User: The target is an antitoxin, with this sequence: METYDIYFKEGTDFANKGFSLKDKAKAIRMAEDMLAERKGYVKDFVGGTISVMCKETKEEVWSKLIEEV

The starting antibody Fv is: VH: EVQLVESGGGLVQPGGSLRLSCAASGYKYSDPYMNWVRQAPGKGLEWVGDIFVRRGRTNYNQNFKDRFTISRDKSKNTAYLQMNSLRAEDTAVYYCARPGGLEIPGGAILYWGQGTLVTVSS VL: DIQMTQSPSSLSASVGDRVTITCRASESISDDFTGGFNWFQQKPGKAPKLLIYSASSLQSGVPSRFSGSGSGTDFTLTISSLQPEDFATYYCHQTSESSLAFGQGTKVEIK

The two are predicted to dock like this:
């Protein structure tokens, strides 16, 4: 059973904050919504990325830059 | 050895202010957050907020946002909790705490300090 | 913010009993959400100790009589055969998009 983790990354700093889902499409949609709203921990990682990673394979399946507004 | 040491607790009158410190050593994890958690005598754990140590960005439990400020000094590897307009219900042991990093996902808090007691009393 | 409600608030049990503690989050991100949900044990005068992370993963050094399950909004901690050292207070904990929340605690007492 694969798990998809949403990570915030900037340089060597990585934070998951508990966003782990088993449905790949739901994880990507959640990450897109978080990026669009720019609330919570997303704001701490402006200049970095928000990513979705398969935990078991370590494959990054989706990623976006968190641009300064 | 990861070590977190809180200090600055004590007795303070209602309406007063107090600044707590959390000194960290031995920490080399990728997760950049330091958390403050409190526990009133005989009561449960309550998250106060956190700080992105390298950048200084903060997140708060909304119950504390108006009276408590979290900050840090990068040069001392130290986080602070400034508490203002203190009330009797703020009497608690205050812990600093950090996640275990990538090996323990989900932001799970693994490292705790010993706690520092704040007593707000006339 | 997410609010976490534990049941029961306290219980009395004997050594060898099976103990079940439940925790409900006030909202769910997804039916299959399991990340960021954790269980802690706390004994008097001590800082909390991590038992279970990601709903069901056992932290290093934690006895196998502890187990966790659940997803979405409903989570369970089970102690299959209660031991004398397990009399403590247990907390659930979850992260959200902007905050963390703890349950109010469940005190497990000797009968």
């Amino acid at each position: 059973m694969e798990t998809y983790d949403i990570y915030f990354k900037e340089g060597t700093d990585f934070a998951n904050k508990g966003f782990s889902l088993k449905d790949k499409a739901k994880a990507i949609r959640m990450a897109e919504d978080m990026l669009a709203e720019r609330k919570g921990y997303v704001k701490d990682f402006v200049g970095g990325t928000i990513s979705v990673m398969c935990k078991e394979t370590k494959e990054e399946v989706w990623s976006k830059l968190i641009e300064e507004v | 050895e990861v070590q977190l040491v809180e200090s600055g607790g004590g007795l303070v009158q209602p309406g007063g202010s107090l600044r707590l410190s959390c000194a960290a050593s031995g920490y080399k994890y990728s997760d950049p957050y330091m958390n403050w958690v409190r526990q009133a005598p005989g009561k449960g754990l309550e998250w106060v907020g956190d700080i992105f140590v390298r950048r200084g960005r903060t997140n708060y439990n909304q119950n504390f946002k108006d009276r408590f400020t979290i900050s840090r000094d990068k040069s001392k590897n130290t986080a602070y909790l400034q508490m203002n307009s203190l009330r009797a219900e703020d009497t608690a042991v205050y812990y600093c705490a950090r996640p275990g990093g990538l090996e323990i996902p989900g932001g799970a808090i693994l490292y705790w300090g010993q706690g520092t007691l704040v007593t707000v009393s006339s | 913010d997410i609010q976490m409600t534990q049941s029961p608030s306290s219980l009395s049990a004997s050594v060898g009993d099976r103990v079940t503690i439940t925790c409900r989050a006030s909202e769910s991100i997804s039916d299959d959400f399991t990340g960021g949900f954790n269980w802690f044990q706390q004994k008097p005068g001590k800082a909390p100790k991590l038992l279970i992370y990601s709903a069901s993963s056992l932290q290093s050094g934690v006895p196998s009589r502890f187990s966790g399950s659940g997803s979405g909004t409903d989570f369970t901690l089970t102690i299959s055969s209660l031991q004398p050292e397990d009399f403590a207070t247990y907390y659930c904990h979850q992260t959200s998009e902007s905050s963390l929340a703890f349950g109010q605690g469940t005190k497990v007492e000797i009968k």

Where does it sit?

Expert: Its loops cover the target's strand and loop residues from E10 to F19, along with the helical Y41, D44 and F45. All structures and outcomes here come from computation, and none from experiment. Each chain is numbered sequentially. Antibody residues are marked VH or VL, and the rest are the target's. The parent is the best design so far.

User: Take F to I at position 52 in VH, with T to K at position 34 in VL. VH F52 lies against D13, D44 and F45, while VL T34 grazes S20 and K22.

Expert: Predicted affinity is higher, and this variant becomes the parent. The smaller VH I52 touches only D44, and VL K34 has no stable partner. The antibody shifts, bringing VH R54 against D13 and VH P105 against G18, so the benefit may come from repositioning.

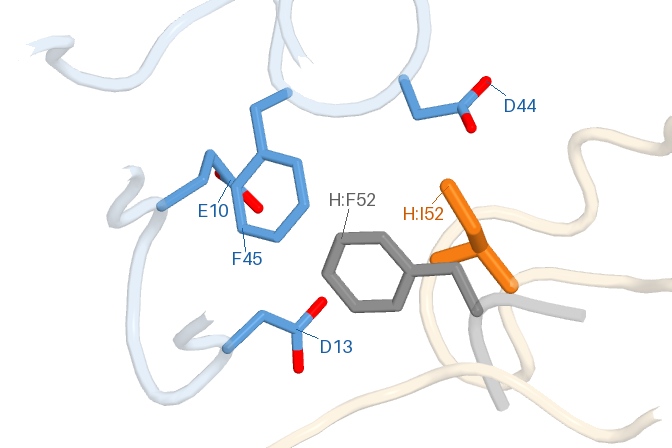
F to I at VH position 52 near E10, D13, D44 and F45, with the old side chain gray, the new orange and target residues blue. In every panel, a dashed line is a polar contact in that particular model; the text follows the consensus of the predictions, so the two can differ.

User: What about Y to F at position 29, Y to Q at position 33 and P to T at position 105, all in VH? In that order, they skim T12 and D13, contact Y41 and D44, and rest on N16 and G18.

Expert: Predicted affinity is far lower, with no reliable placement on the target. Losing the VH Y33 ring and its hydrogen bond to D44 is a plausible cause, though the replacements cannot be separated.

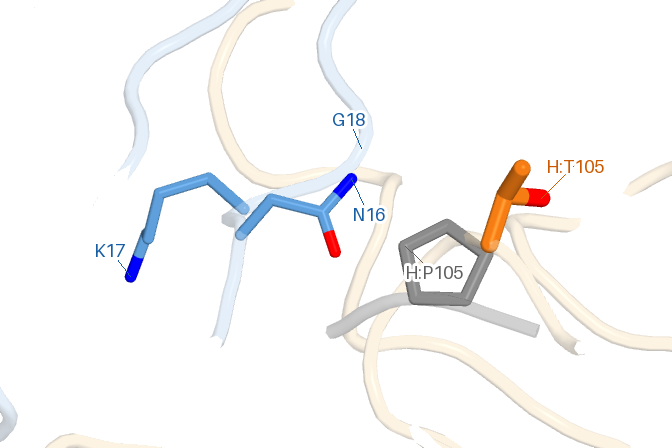
P to T at VH position 105, overlaid on the parent's pose near N16, K17 and G18.

User: And G to R at position 101 with P to R at position 105, both in VH? The glycine brushes N16, and the proline meets N16 and G18.

Expert: This is expected to be a much weaker binder, and its position is uncertain. Long, charged side chains may crowd CDR-H3 or change its shape.

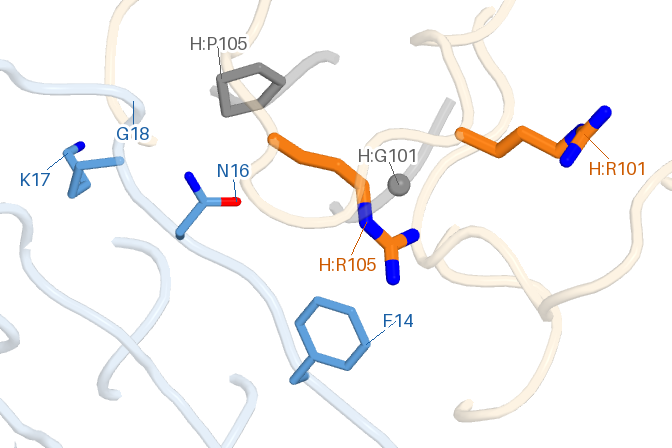
G to R at VH position 101 and P to R at VH position 105, near F14, N16, K17 and G18.

User: Consider R to F at position 55 and G to A at position 107 in VH. The arginine forms a salt bridge with E10, and the glycine a backbone hydrogen bond with Y41.

Expert: Predicted affinity decreases. In a shifted pose, VH F55 lies on D44 and VH A107 only grazes N16. A ring cannot replace the charge pairing, and the lost hydrogen bond may also matter.

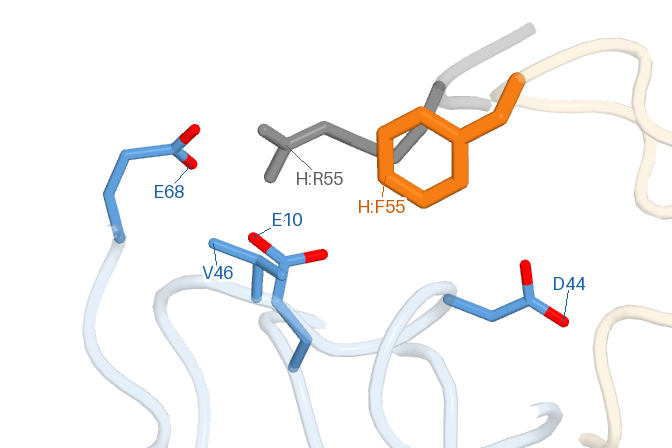
R to F at VH position 55, near E10, D44, V46 and E68.

User: What of S to R at position 30 and I to F at position 52 in VH, with T to S at position 95 in VL? VH S30 bonds to the F14 backbone, VH I52 touches D44, and VL T95 has no lasting contact.

Expert: Predicted affinity increases, and all three replacements enter the parent. VH R30 keeps the F14 bond and adds a backbone bond to T12 and a salt bridge with D13. The restored VH F52 covers D44 and F45, while VL S95 stays free. The pose shifts too, but charge pairing and aromatic packing probably both help.

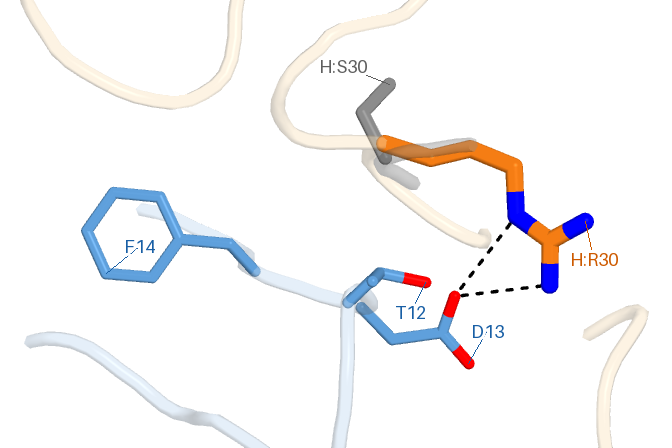
S to R at VH position 30, near T12, D13 and F14.

User: Suppose VH takes R to N at position 55, and VL takes F to K at position 33 and G to P at position 36. VH R55 binds E10 and the D44 and V46 backbone. VL F33 nestles against F19 and M30, and VL G36 skims F19.

Expert: Predicted affinity decreases sharply. VH N55 hardly reaches D44, VL K33 finds no partner, and VL P36 brushes K17. Giving up both a salt bridge and hydrophobic packing likely accounts for it.

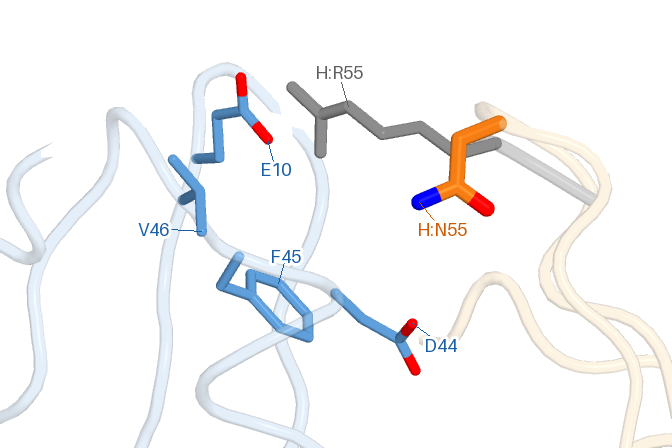
R to N at VH position 55, near E10, D44, F45 and V46.

User: How about P to F at position 32 and Y to I at position 33 in VH? The proline touches D13 and F45. The tyrosine spans K17, Y41, D44 and F45, hydrogen bonding to D44.

Expert: A much weaker binder is expected. The pose moves, with VH F32 keeping the proline's partners and VH I33 retaining only Y41. Isoleucine lacks tyrosine's reach and hydroxyl, which may explain the decline.

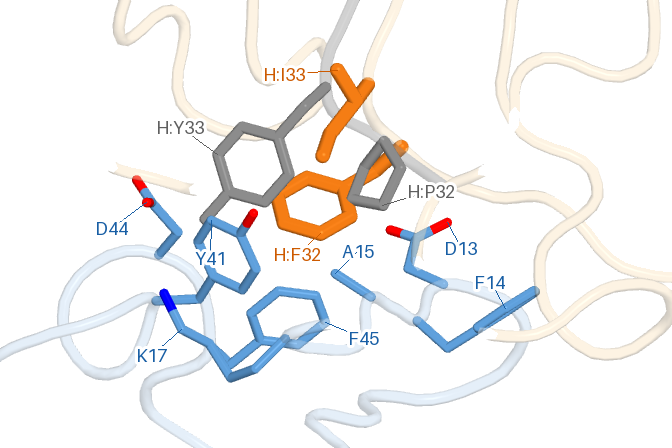
P to F at VH position 32 and Y to I at VH position 33, near D13, K17, Y41, D44 and F45.

User: Now take R to L at position 54 and I to R at position 104 in VH, plus S to H at position 96 in VL. VH R54 forms salt bridges with E10 and D13, VH I104 grazes N16, and VL S96 touches F19.

Expert: Predicted affinity is much lower. VH L54 lies against the acidic pair without balancing its charge, and the other new residues make no stable contact. VH L102 also loses backbone bonds to Y7 and N16, suggesting a disturbed CDR-H3.

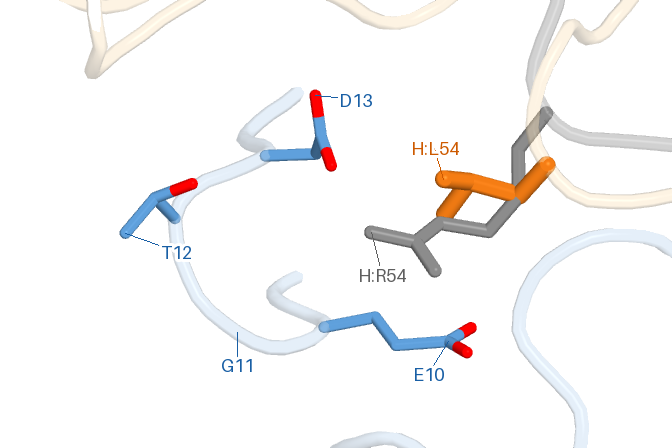
R to L at VH position 54, near E10, G11, T12 and D13.

User: What if that same arginine goes R to G at position 54 in VH, with S to T at position 95 in VL, where the serine has no steady partner?

Expert: Predicted affinity is about the same, so the parent stays. Neither new residue engages the target. The VH R54 salt bridges therefore seem dispensable, and their loss alone probably does not explain the preceding result.

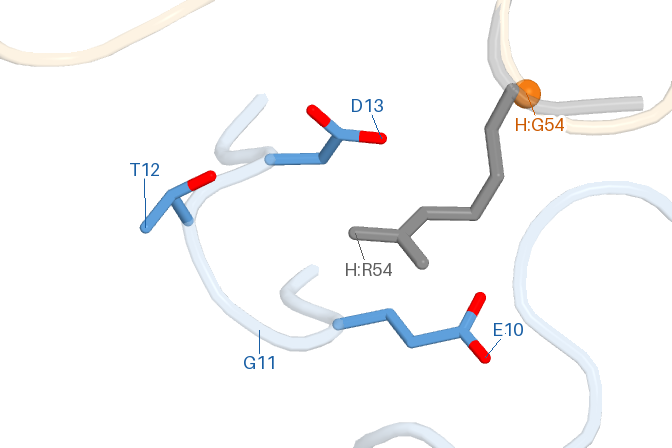
R to G at VH position 54, near E10, G11, T12 and D13.

User: And D to T at position 32 with S to D at position 96, both in VL? VL D32 touches L21 and pairs with K26, while VL S96 meets F19.

Expert: Predicted affinity hardly changes, and neither replacement is kept. VL T32 moves onto M30 and VL D96 has no stable contact, suggesting that the K26 salt bridge is optional.

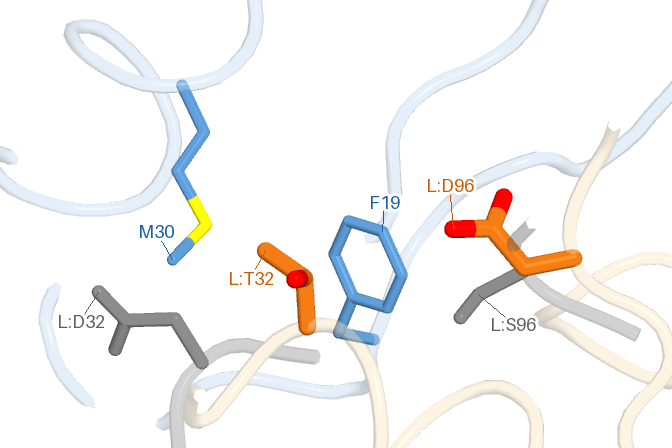
D to T at VL position 32 and S to D at VL position 96, with the parent overlaid on the new pose near F19 and M30.

User: What happens with R to N at position 30 and G to V at position 107 in VH? The arginine holds T12, D13 and F14, and the glycine bonds to the N16 backbone.

Expert: Predicted affinity falls steeply. VH N30 keeps only the F14 bond, VH V107 disengages, and other CDR-H3 backbone bonds disappear. The missing charge could contribute, as could a branched residue distorting the loop.

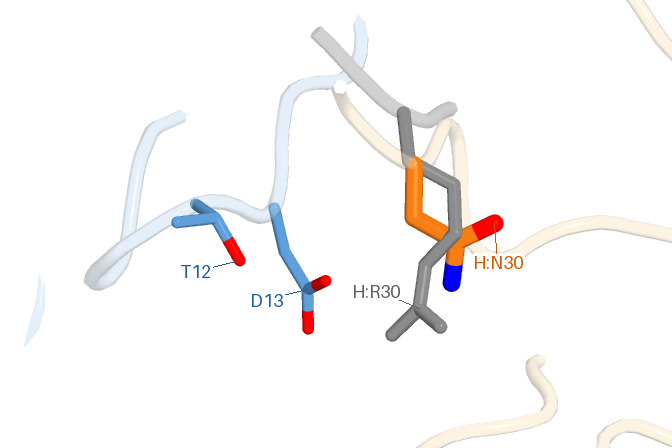
R to N at VH position 30, near T12 and D13.

User: Consider F to W at position 52 and E to L at position 103 in VH, with G to M at position 35 in VL. VH F52 covers D44 and F45, VH E103 binds K55 and K58, and VL G35 skims F19.

Expert: The variant is expected to be a far weaker binder, with no dependable pose. Added bulk or the lost salt bridge to K58 could be responsible.

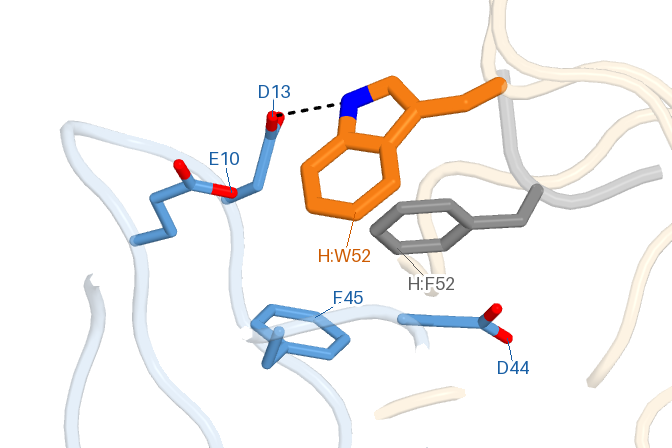
F to W at VH position 52, near E10, D13, D44 and F45.

User: How about G to L at position 101 in VH and D to V at position 32 in VL? The glycine lightly touches Y7, F14 and N16, and the aspartate meets L21 and K26.

Expert: Predicted affinity is far lower, and the placement is unresolved. Since the similarly shaped threonine is tolerated at VL position 32, crowding by VH L101 seems the likelier cause.

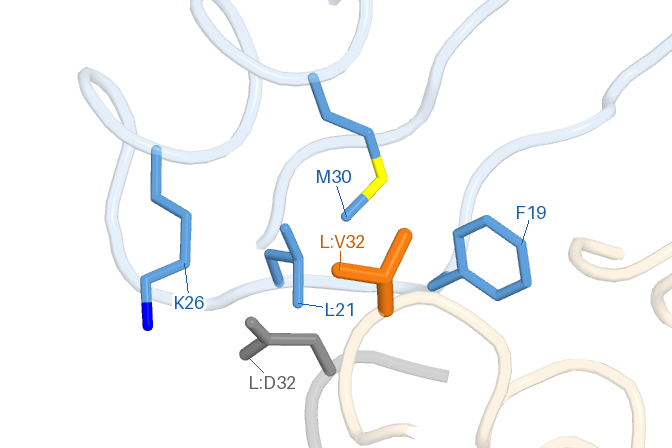
D to V at VL position 32, overlaid on the parent's pose near F19, L21, K26 and M30.

User: Take F to G at position 52 and R to E at position 55 in VH, with G to D at position 35 in VL. The old residues respectively cover D44 and F45, pair with E10, and brush F19.

Expert: Predicted affinity decreases greatly, and no convincing complex emerges. Glycine removes the ring's packing, and glutamate would probably be repelled by E10 and D44.

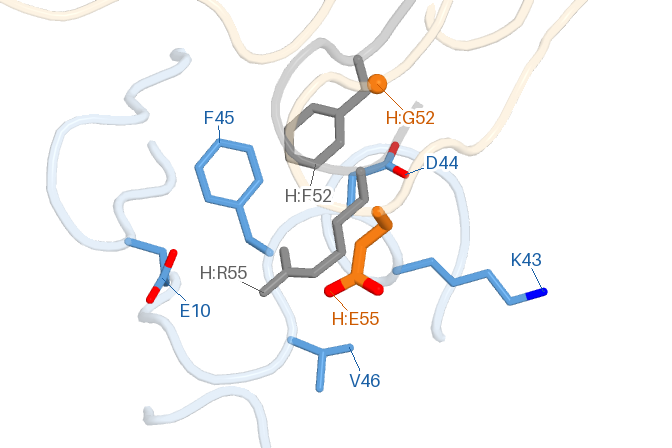
F to G at VH position 52 and R to E at VH position 55, near E10, D44, F45 and V46.

User: And Y to H at position 33 with F to Q at position 52 in VH? Both rings lie on D44 and F45, and the tyrosine also reaches K17 and Y41.

Expert: Expect a much weaker binder. VH H33 keeps only Y41 and VH Q52 only D44. Neither covers F45, which suggests that these smaller, polar side chains fit the helix poorly.

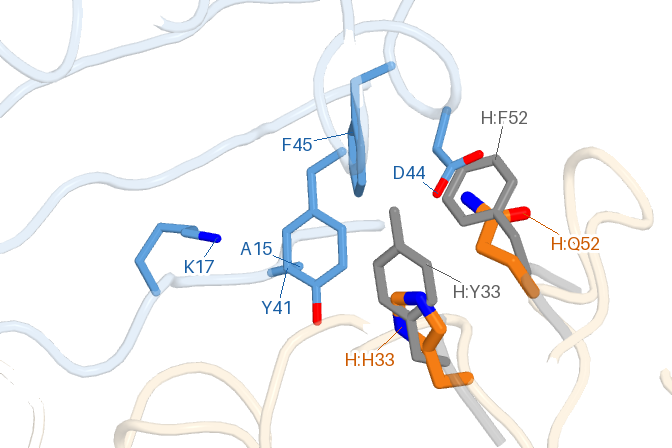
Y to H at VH position 33 and F to Q at VH position 52, near K17, Y41, D44 and F45.

User: What of G to K at position 101 and L to I at position 102 in VH, plus D to Y at position 32 in VL? VH G101 grazes Y7, F14 and N16. VH L102 rests on F14, with backbone bonds to Y7 and N16, and VL D32 pairs with K26.

Expert: Predicted affinity is much lower, although VL Y32 lies on F19 and M30 and bonds to the target's D33. VH I102 keeps the N16 bond but loses the one to Y7, and VH K101 finds no partner. The contacts do not clearly explain so large a drop, but enlarging VH G101 is again suspect.

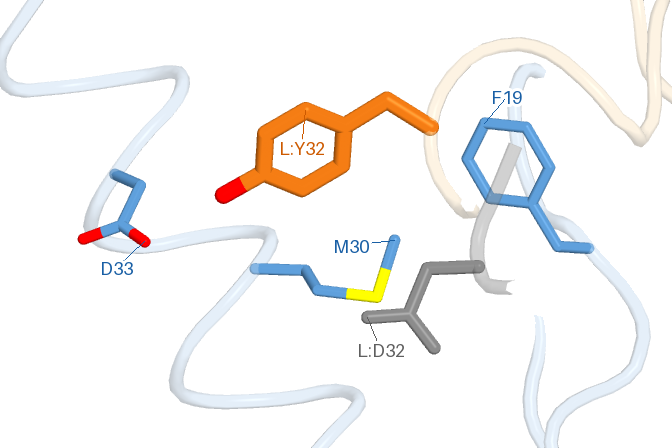
D to Y at VL position 32, with the parent overlaid on the new pose near the target's F19, M30 and D33.

User: What about E to L at position 103 in VH with G to D at position 35 in VL? The glutamate has a backbone bond to K55 and a salt bridge with K58, and the glycine skims F19.

Expert: Predicted affinity decreases substantially. VH L103 loses both partners. VL D35 gains G18, S20 and K55 but sits near the like-charged D5, and CDR-H3 loses bonds to Y7 and G18. The gains apparently cannot offset these costs.

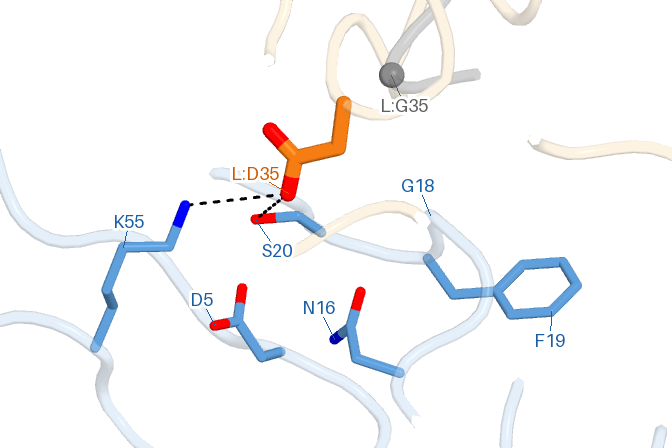
G to D at VL position 35, near D5, N16, G18, F19, S20 and K55.

User: Which design comes out best?

Expert: It is the parent carrying S to R at position 30 in VH, and T to K at position 34 and T to S at position 95 in VL. Its interface is confidently modelled, and its predicted affinity is far higher than the starting design's.

Its sequence is: VH: EVQLVESGGGLVQPGGSLRLSCAASGYKYRDPYMNWVRQAPGKGLEWVGDIFVRRGRTNYNQNFKDRFTISRDKSKNTAYLQMNSLRAEDTAVYYCARPGGLEIPGGAILYWGQGTLVTVSS VL: DIQMTQSPSSLSASVGDRVTITCRASESISDDFKGGFNWFQQKPGKAPKLLIYSASSLQSGVPSRFSGSGSGTDFTLTISSLQPEDFATYYCHQSSESSLAFGQGTKVEIK

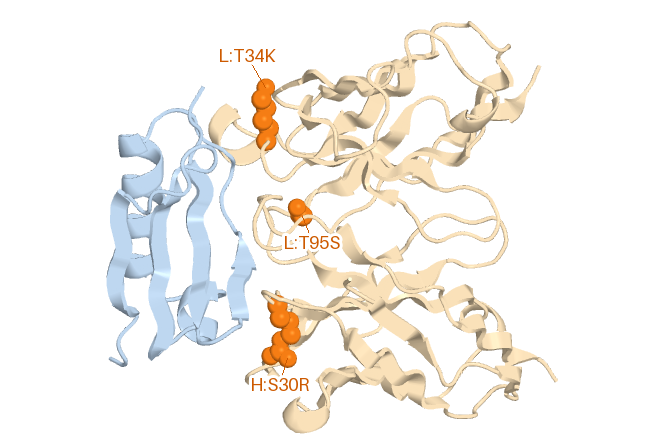
The whole final complex, with the target pale blue, the antibody pale orange and side chains that differ from the start as orange spheres.

User: So what does this target want?

Expert: The predictions favor tyrosine at VH position 33 against Y41, D44 and F45, with a medium-sized hydrophobic neighbor at VH position 52, where phenylalanine and isoleucine both serve. They favor arginines at VH positions 30 and 55 for D13 and E10, glutamate at VH position 103 for K58, and phenylalanine at VL position 33 for F19 and M30. CDR-H3 appears to need its glycines at VH positions 101 and 107, preserving the loop's backbone bonds to Y7, N16 and G18.

VH R54, VL D32 and VL S96 look more negotiable. The predictions argue against enlarging those glycines or VL G35, shrinking VH Y33, or placing negative charge near E10. Because every variant combines replacements, each single-position preference remains an inference.